The target is a bacterial NTPase, or possibly one domain of it: MKILLLTGVPGVGKTTVLRKVAAGLPDWRLAGFYTEEIRSGGERRGFRLVCFDGREGVMARTEFPGPRRVGKYGVDVAVIDALAASSLALEQAVDVYLVDEIGKMECLSEQFVAAIGRILESGKPVVATIALHGKGLIDQVKRRPDVQLWQVTWENRDRLPDDILAWLGKP

The starting binder is a 114-residue nanobody: QVQLVESGGGLVQVGGSLRLSCVVSGSNFRIYRVGWYRQAPGKRREMVADINGFGKTKYAGSVKGRFTISRDNAKKTSYLQMNNVKPEDTGVYYCRLVFFDDYWGQGTQVTVSS

A model of the two together, with the target as the first chain:
Amino acid sequence: MKILLLTGVPGVGKTTVLRKVAAGLPDWRLAGFYTEEIRSGGERRGFRLVCFDGREGVMARTEFPGPRRVGKYGVDVAVIDALAASSLALEQAVDVYLVDEIGKMECLSEQFVAAIGRILESGKPVVATIALHGKGLIDQVKRRPDVQLWQVTWENRDRLPDDILAWLGKP
Amino acid sequence: QVQLVESGGGLVQVGGSLRLSCVVSGSNFRIYRVGWYRQAPGKRREMVADINGFGKTKYAGSVKGRFTISRDNAKKTSYLQMNNVKPEDTGVYYCRLVFFDDYWGQGTQVTVSS
Repeated sequence: MKILLLTGVPGVGKTTVLRKVAAGLPDWRLAGFYTEEIRSGGERRGFRLVCFDGREGVMARTEFPGPRRVGKYGVDVAVIDALAASSLALEQAVDVYLVDEIGKMECLSEQFVAAIGRILESGKPVVATIALHGKGLIDQVKRRPDVQLWQVTWENRDRLPDDILAWLGKP
Repeated sequence: QVQLVESGGGLVQVGGSLRLSCVVSGSNFRIYRVGWYRQAPGKRREMVADINGFGKTKYAGSVKGRFTISRDNAKKTSYLQMNNVKPEDTGVYYCRLVFFDDYWGQGTQVTVSS
């Protein structure tokens, strides 16, 4: 049972660590997604989910209308639903699920929450970033007895990709 | 080591066709966007076409309708089919992989003659 969660303060580099892990598995079948910021004039205006197969969608923007919001961002839950259904499906061919992030926006999707539950019970390796603070699934997953929780810090982030690859059993 | 090897360049007559290939090794190819860029003598390198891991494409306006980008994830290869070539298509064509890092090939020369 190999479930690894990566937590840390916003901006410390969790997404970069996960993307470096993905790049370090040249022959593995990867499933899941990572988050990109959308910026305009140096200001963060939203977030895009990008699946490891290249599917993508705008998860959140300041301009999106209600009613689903986190902070100043409107959240398009239908985008999360669609990408979770495709990129977090249980498949025998998947070698590892890489998820960035189990966070407040993503957890607005019941499809995402259910998909995370299924992959955590699947026996497949999972490496996910997780919000530093949160309730519901965020808190529940951290309390699972079969989860390892690692901190991403400024000091360790450059070594973490190799540590995670070793943890996954990459030769 | 990630390596990109372009091939298929050469001399082609105006209105003709040419197919470029970019073979990639050492990466999880599927997760990368593949771009084709070109550089004419004395000019800046410019994007020609782009394809993501799922197959979504973008084209520069100057080649739209004439060039087609594709990829074969199993073979870790991208193709650029160049049809109805024009003199302004002359240049060195580069393959680029983009994820959080950039990798470039050595380039392959395409020369369009009248």

Residues are numbered sequentially along each chain, not by an antibody scheme. The target site takes in a helix carrying Arg19, Lys20, Ala22 and Ala23, the loop from Leu25 to Leu30, Tyr34, and the stretch from Phe52 to Arg55. The nanobody's CDR1 lies mainly along that loop, CDR2 meets target residues 53 to 55, and CDR3 rests on the helix. Every structure and outcome here comes from computing and comparing predicted complexes, not from measurement. Each variant builds on the working design, the best one so far.

The p.Ser27Leu variant is predicted to bind the target better. This CDR1 position only grazes target Pro26, whether it holds serine or leucine. The new contact appears elsewhere, as a backbone hydrogen bond between binder Gly53 and target Asp53, so the benefit may be indirect. Leu27 joins the working design.

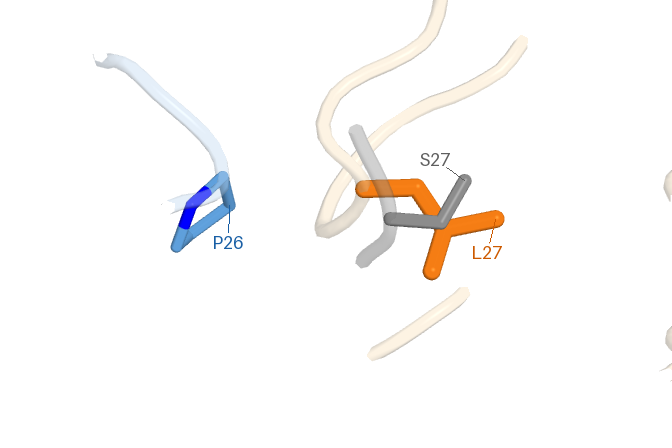
Binder mutation p.Ser27Leu, with the old side chain in gray, the new one in orange and target Pro26 in blue. These views use one predicted model apiece and draw its polar contacts as dashes; the description keeps to bonds found in a majority of the models.

Variant p.Phe100Leu behaves as an improved binder in the prediction. In the working design, this CDR3 phenylalanine lies against target Thr16, Arg19 and Lys20. Leucine gives up Thr16 but keeps the other two, and may fit their long hydrocarbon stems more comfortably than a rigid ring does. Leu100 is carried forward.

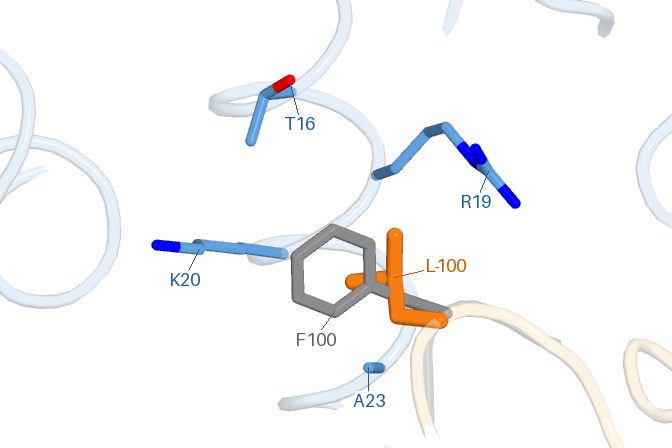
Mutation p.Phe100Leu beside target Thr16, Arg19, Lys20 and Ala23.

Compared with the working design, p.Ile31Val produces looser predicted binding. Ile31, in CDR1, touches a hydrophobic patch made of target Ala22, Leu30 and Phe52. Valine is one carbon smaller and reaches only Phe52, which probably leaves the patch underfilled. Ile31 stays.

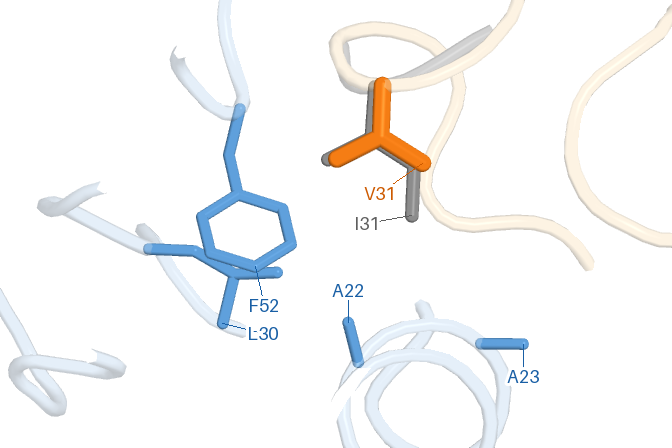
Mutation p.Ile31Val with target Ala22, Ala23, Leu30 and Phe52.

Swapped into the working design, p.Leu27Pro severely impairs modelled binding. Leu27 has only a glancing contact with target Pro26 to lose, yet the variant cannot be placed reliably on the target. Proline restricts the backbone and removes its amide hydrogen, so it may distort CDR1. Leu27 is kept.

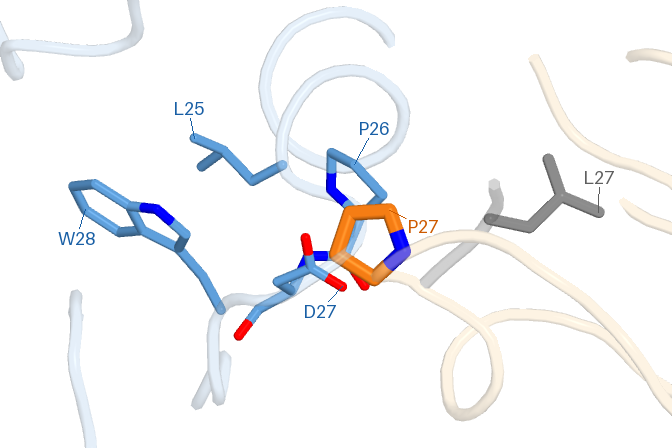
Mutation p.Leu27Pro, laid onto the earlier design's pose, near target Leu25, Pro26, Asp27 and Trp28.

With p.Asn52Gln/p.Val98Ser, the computed complex seems more tightly bound. In CDR2, Asn52 rests on target Gly54 and hydrogen-bonds to its backbone, whereas the longer glutamine merely brushes target Asp53 and Gly54. Position 98, in CDR3, makes no consistent target contact as either valine or serine. These contacts do not explain the gain, and neither mutation can be credited alone. Both enter the working design.

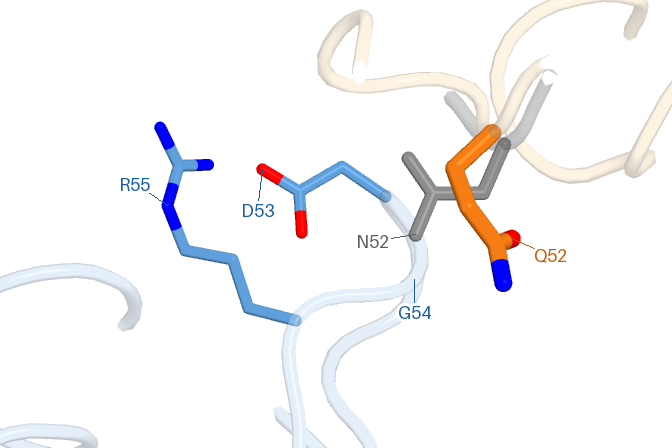
Mutation p.Asn52Gln next to target Asp53, Gly54 and Arg55.

According to the prediction, p.Asn28Met makes the binder far worse at holding the target. Asn28, in CDR1, hydrogen-bonds to the backbone of target Leu25 and Trp28 while nestling against target Pro26 and Leu30. Methionine has no side-chain amide to make those bonds, a likely reason the variant finds no convincing position. Asn28 remains.

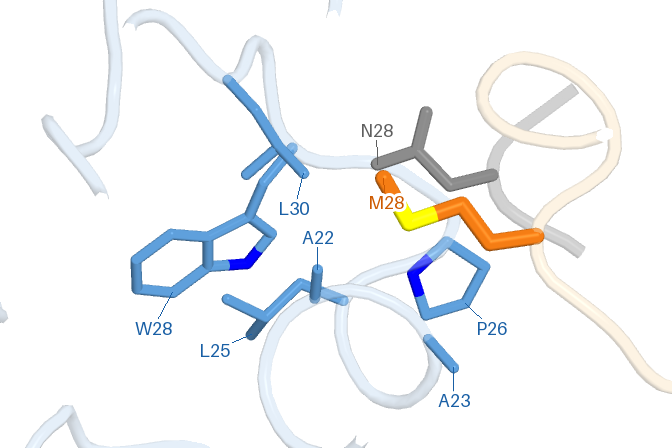
Mutation p.Asn28Met among target Leu25, Pro26, Trp28 and Leu30.

The p.Ile31Leu variant is expected to bind the target much worse. Leucine touches target Ala22, Leu30 and Phe52 just as isoleucine does, but binder Phe99 loses its contact with target Ala22. Moving the side chain's branch point may disturb the packing where CDR1 and CDR3 meet, although this hardly accounts for so large a drop. The mutation is set aside.

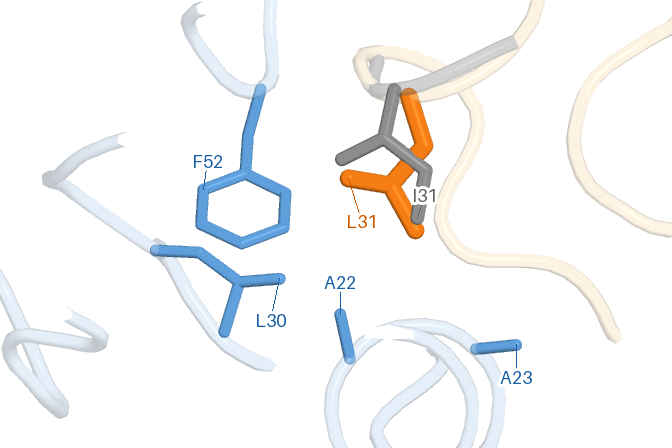
Mutation p.Ile31Leu facing target Ala22, Ala23, Leu30 and Phe52.

Variant p.Ile31Met is modelled as a badly compromised binder. Where isoleucine sits against target Ala22, Leu30 and Phe52, methionine yields no dependable arrangement to inspect. Taken with valine and leucine, it suggests that being hydrophobic is not enough here, and that isoleucine's size and branching both matter. The working design keeps Ile31.

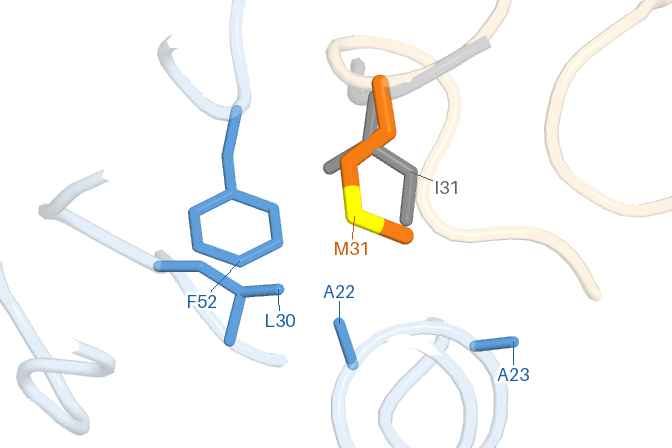
Mutation p.Ile31Met shown with target Ala22, Ala23, Leu30 and Phe52.

Relative to the working design, p.Asn28Glu produces far looser computed binding. The binder's placement becomes uncertain. Glutamate is longer than asparagine, and its charged side chain cannot donate hydrogen bonds, so it is probably a poor partner for the backbone of target Leu25 and Trp28. Asn28 is retained.

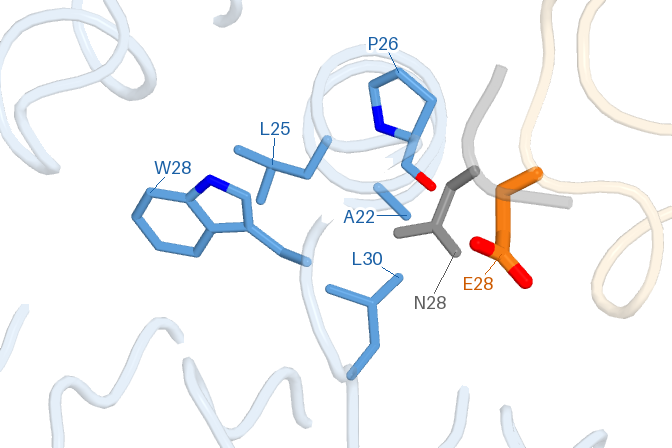
Mutation p.Asn28Glu alongside target Leu25, Pro26, Trp28 and Leu30.

Introduced into the working design, p.Asn28Trp/p.Phe54Asn sharply impairs predicted binding. Tryptophan puts a bulky ring where Asn28 bonds to the target loop. In CDR2, Phe54 lies over target Asp53, Gly54 and Arg55 and pairs its backbone with that of Asp53, and asparagine offers much less surface for such packing. No trustworthy complex emerges, and either mutation or both could be responsible. Neither is kept.

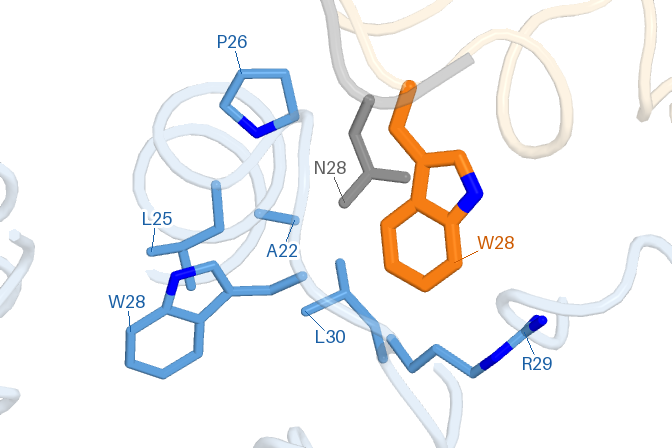
Mutation p.Asn28Trp with target Leu25, Pro26, Trp28, Arg29 and Leu30.

With p.Phe99Leu/p.Leu100Glu, the modelled complex seems much more loosely bound. Phe99, in CDR3, spans target Arg19, Ala22, Ala23, Tyr34 and Phe52, and its backbone hydrogen-bonds to Arg19. Leucine may be too small to cover that surface. Glutamate at 100 could in principle pair with target Arg19 or Lys20, but at the price of leucine's nonpolar bulk. The variant has no well-defined placement, the two effects cannot be separated, and both mutations are dropped.

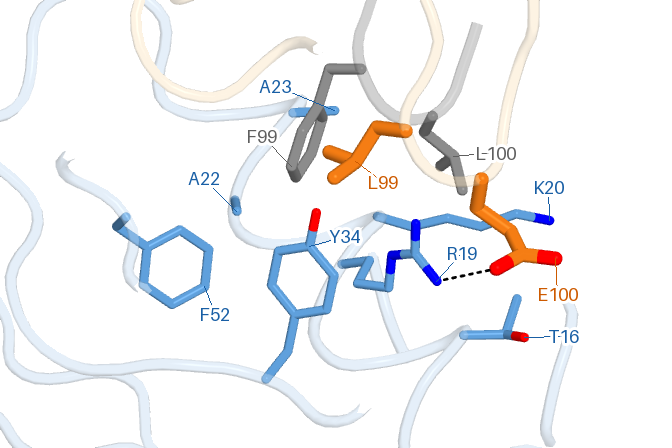
Mutations p.Phe99Leu/p.Leu100Glu near target Arg19, Lys20, Ala22, Ala23, Tyr34 and Phe52.

The prediction has p.Leu27Phe/p.Leu100Ile making the binder worse at holding the target. Phe27 skims target Pro26 as leucine does, and Ile100 preserves the contacts with target Arg19 and Lys20. Elsewhere, binder Arg30 no longer leans on target Arg29. That may reflect a small shift in CDR1, but it does not show which mutation is at fault. Both leucines stay.

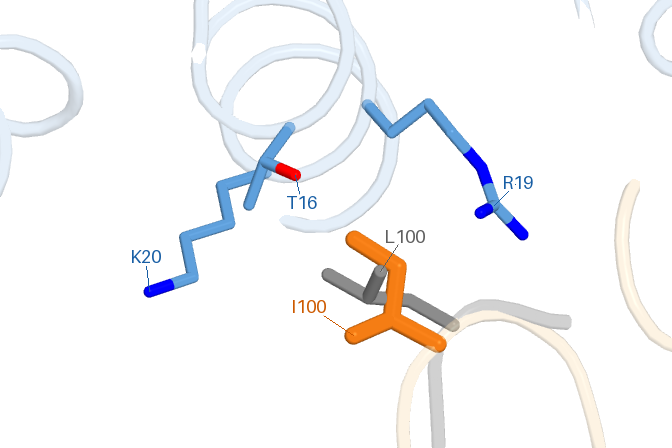
Mutation p.Leu100Ile beside target Thr16, Arg19 and Lys20.

The p.Leu100Pro variant is predicted to bind far worse. Leucine's packing against target Arg19 and Lys20 gives way to a complex too uncertain to read. Proline has less reach, and it may also bend CDR3 right beside binder Phe99 and its backbone hydrogen bond. The working design is unchanged.

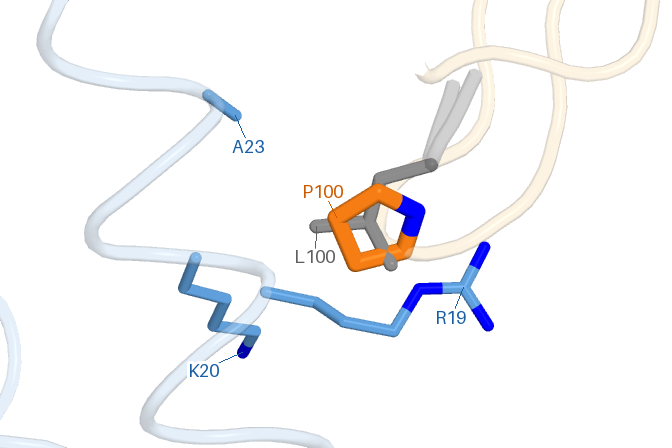
Mutation p.Leu100Pro with target Arg19, Lys20 and Ala23.

Variant p.Gly53Tyr comes out of the prediction as a heavily compromised binder. Tyrosine at this CDR2 position touches target Asp53, but the backbone hydrogen bond that glycine makes to that residue is gone. Glycine can adopt backbone angles that are costly for other residues, and the bond may depend on that freedom or on a close approach. Binder Gly53 remains.

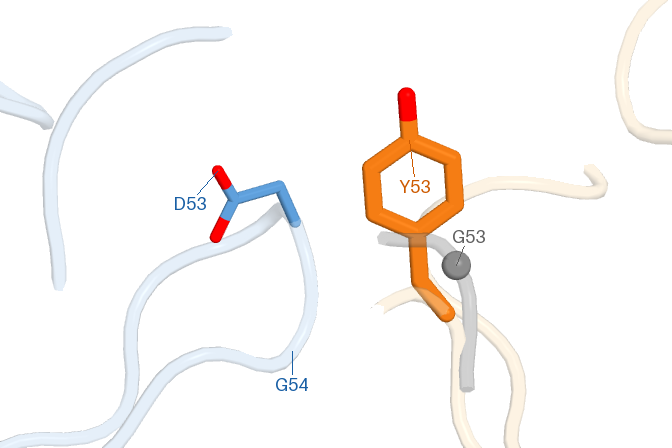
Binder mutation p.Gly53Tyr next to target Asp53 and Gly54.

Set against the working design, p.Leu100Thr produces looser predicted binding. Threonine holds on to target Arg19 but loses Lys20. Being shorter and more polar than leucine, it seems less able to lie across both side chains, and it is not adopted.

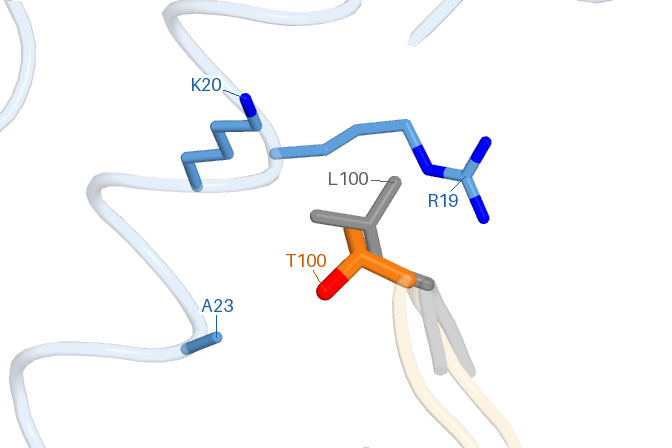
Mutation p.Leu100Thr near target Arg19, Lys20 and Ala23.

The best design overall carries p.Ser27Leu/p.Asn52Gln/p.Val98Ser/p.Phe100Leu. Its interface is modelled with confidence, and it is predicted to bind far better than the starting nanobody.

Its sequence is: QVQLVESGGGLVQVGGSLRLSCVVSGLNFRIYRVGWYRQAPGKRREMVADIQGFGKTKYAGSVKGRFTISRDNAKKTSYLQMNNVKPEDTGVYYCRLSFLDDYWGQGTQVTVSS

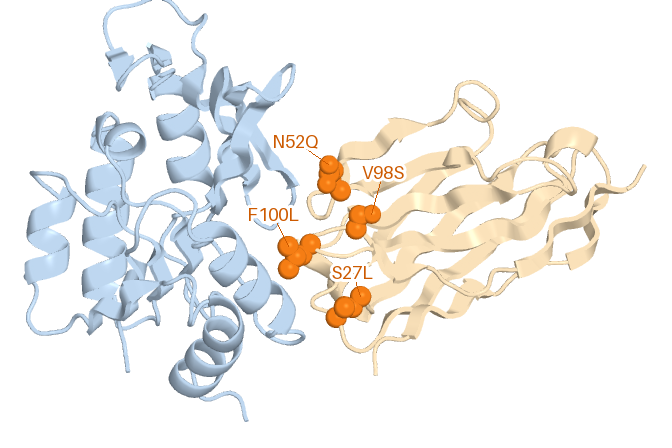
The final complex, with the target in pale blue, the binder in pale orange and the side chains that differ from the start as orange spheres.

Against this target, the predictions favor a binder that combines hydrogen bonds to the target's backbone with closely fitted hydrophobic packing. In CDR1, that means the small amide of Asn28 for the target loop and the particular shape of Ile31 for target Ala22, Leu30 and Phe52. In CDR2, Gly53 and Phe54 pair with the backbone of target Asp53. In CDR3, aromatic Phe99 covers a broad surface, while leucine at 100 suits target Arg19 and Lys20 better than phenylalanine or threonine does. Framework Lys76 adds a salt bridge to target Asp27. The case for binder Phe54, Lys76 and Phe99 rests mainly on their contacts, since none is mutated alone.

The predictions also favor Leu27 and the Gln52 and Ser98 pair in the binder, though these make little or no target contact. They argue against proline at 27 or 100, methionine or glutamate at 28, tyrosine at 53, and even conservative replacements for Ile31.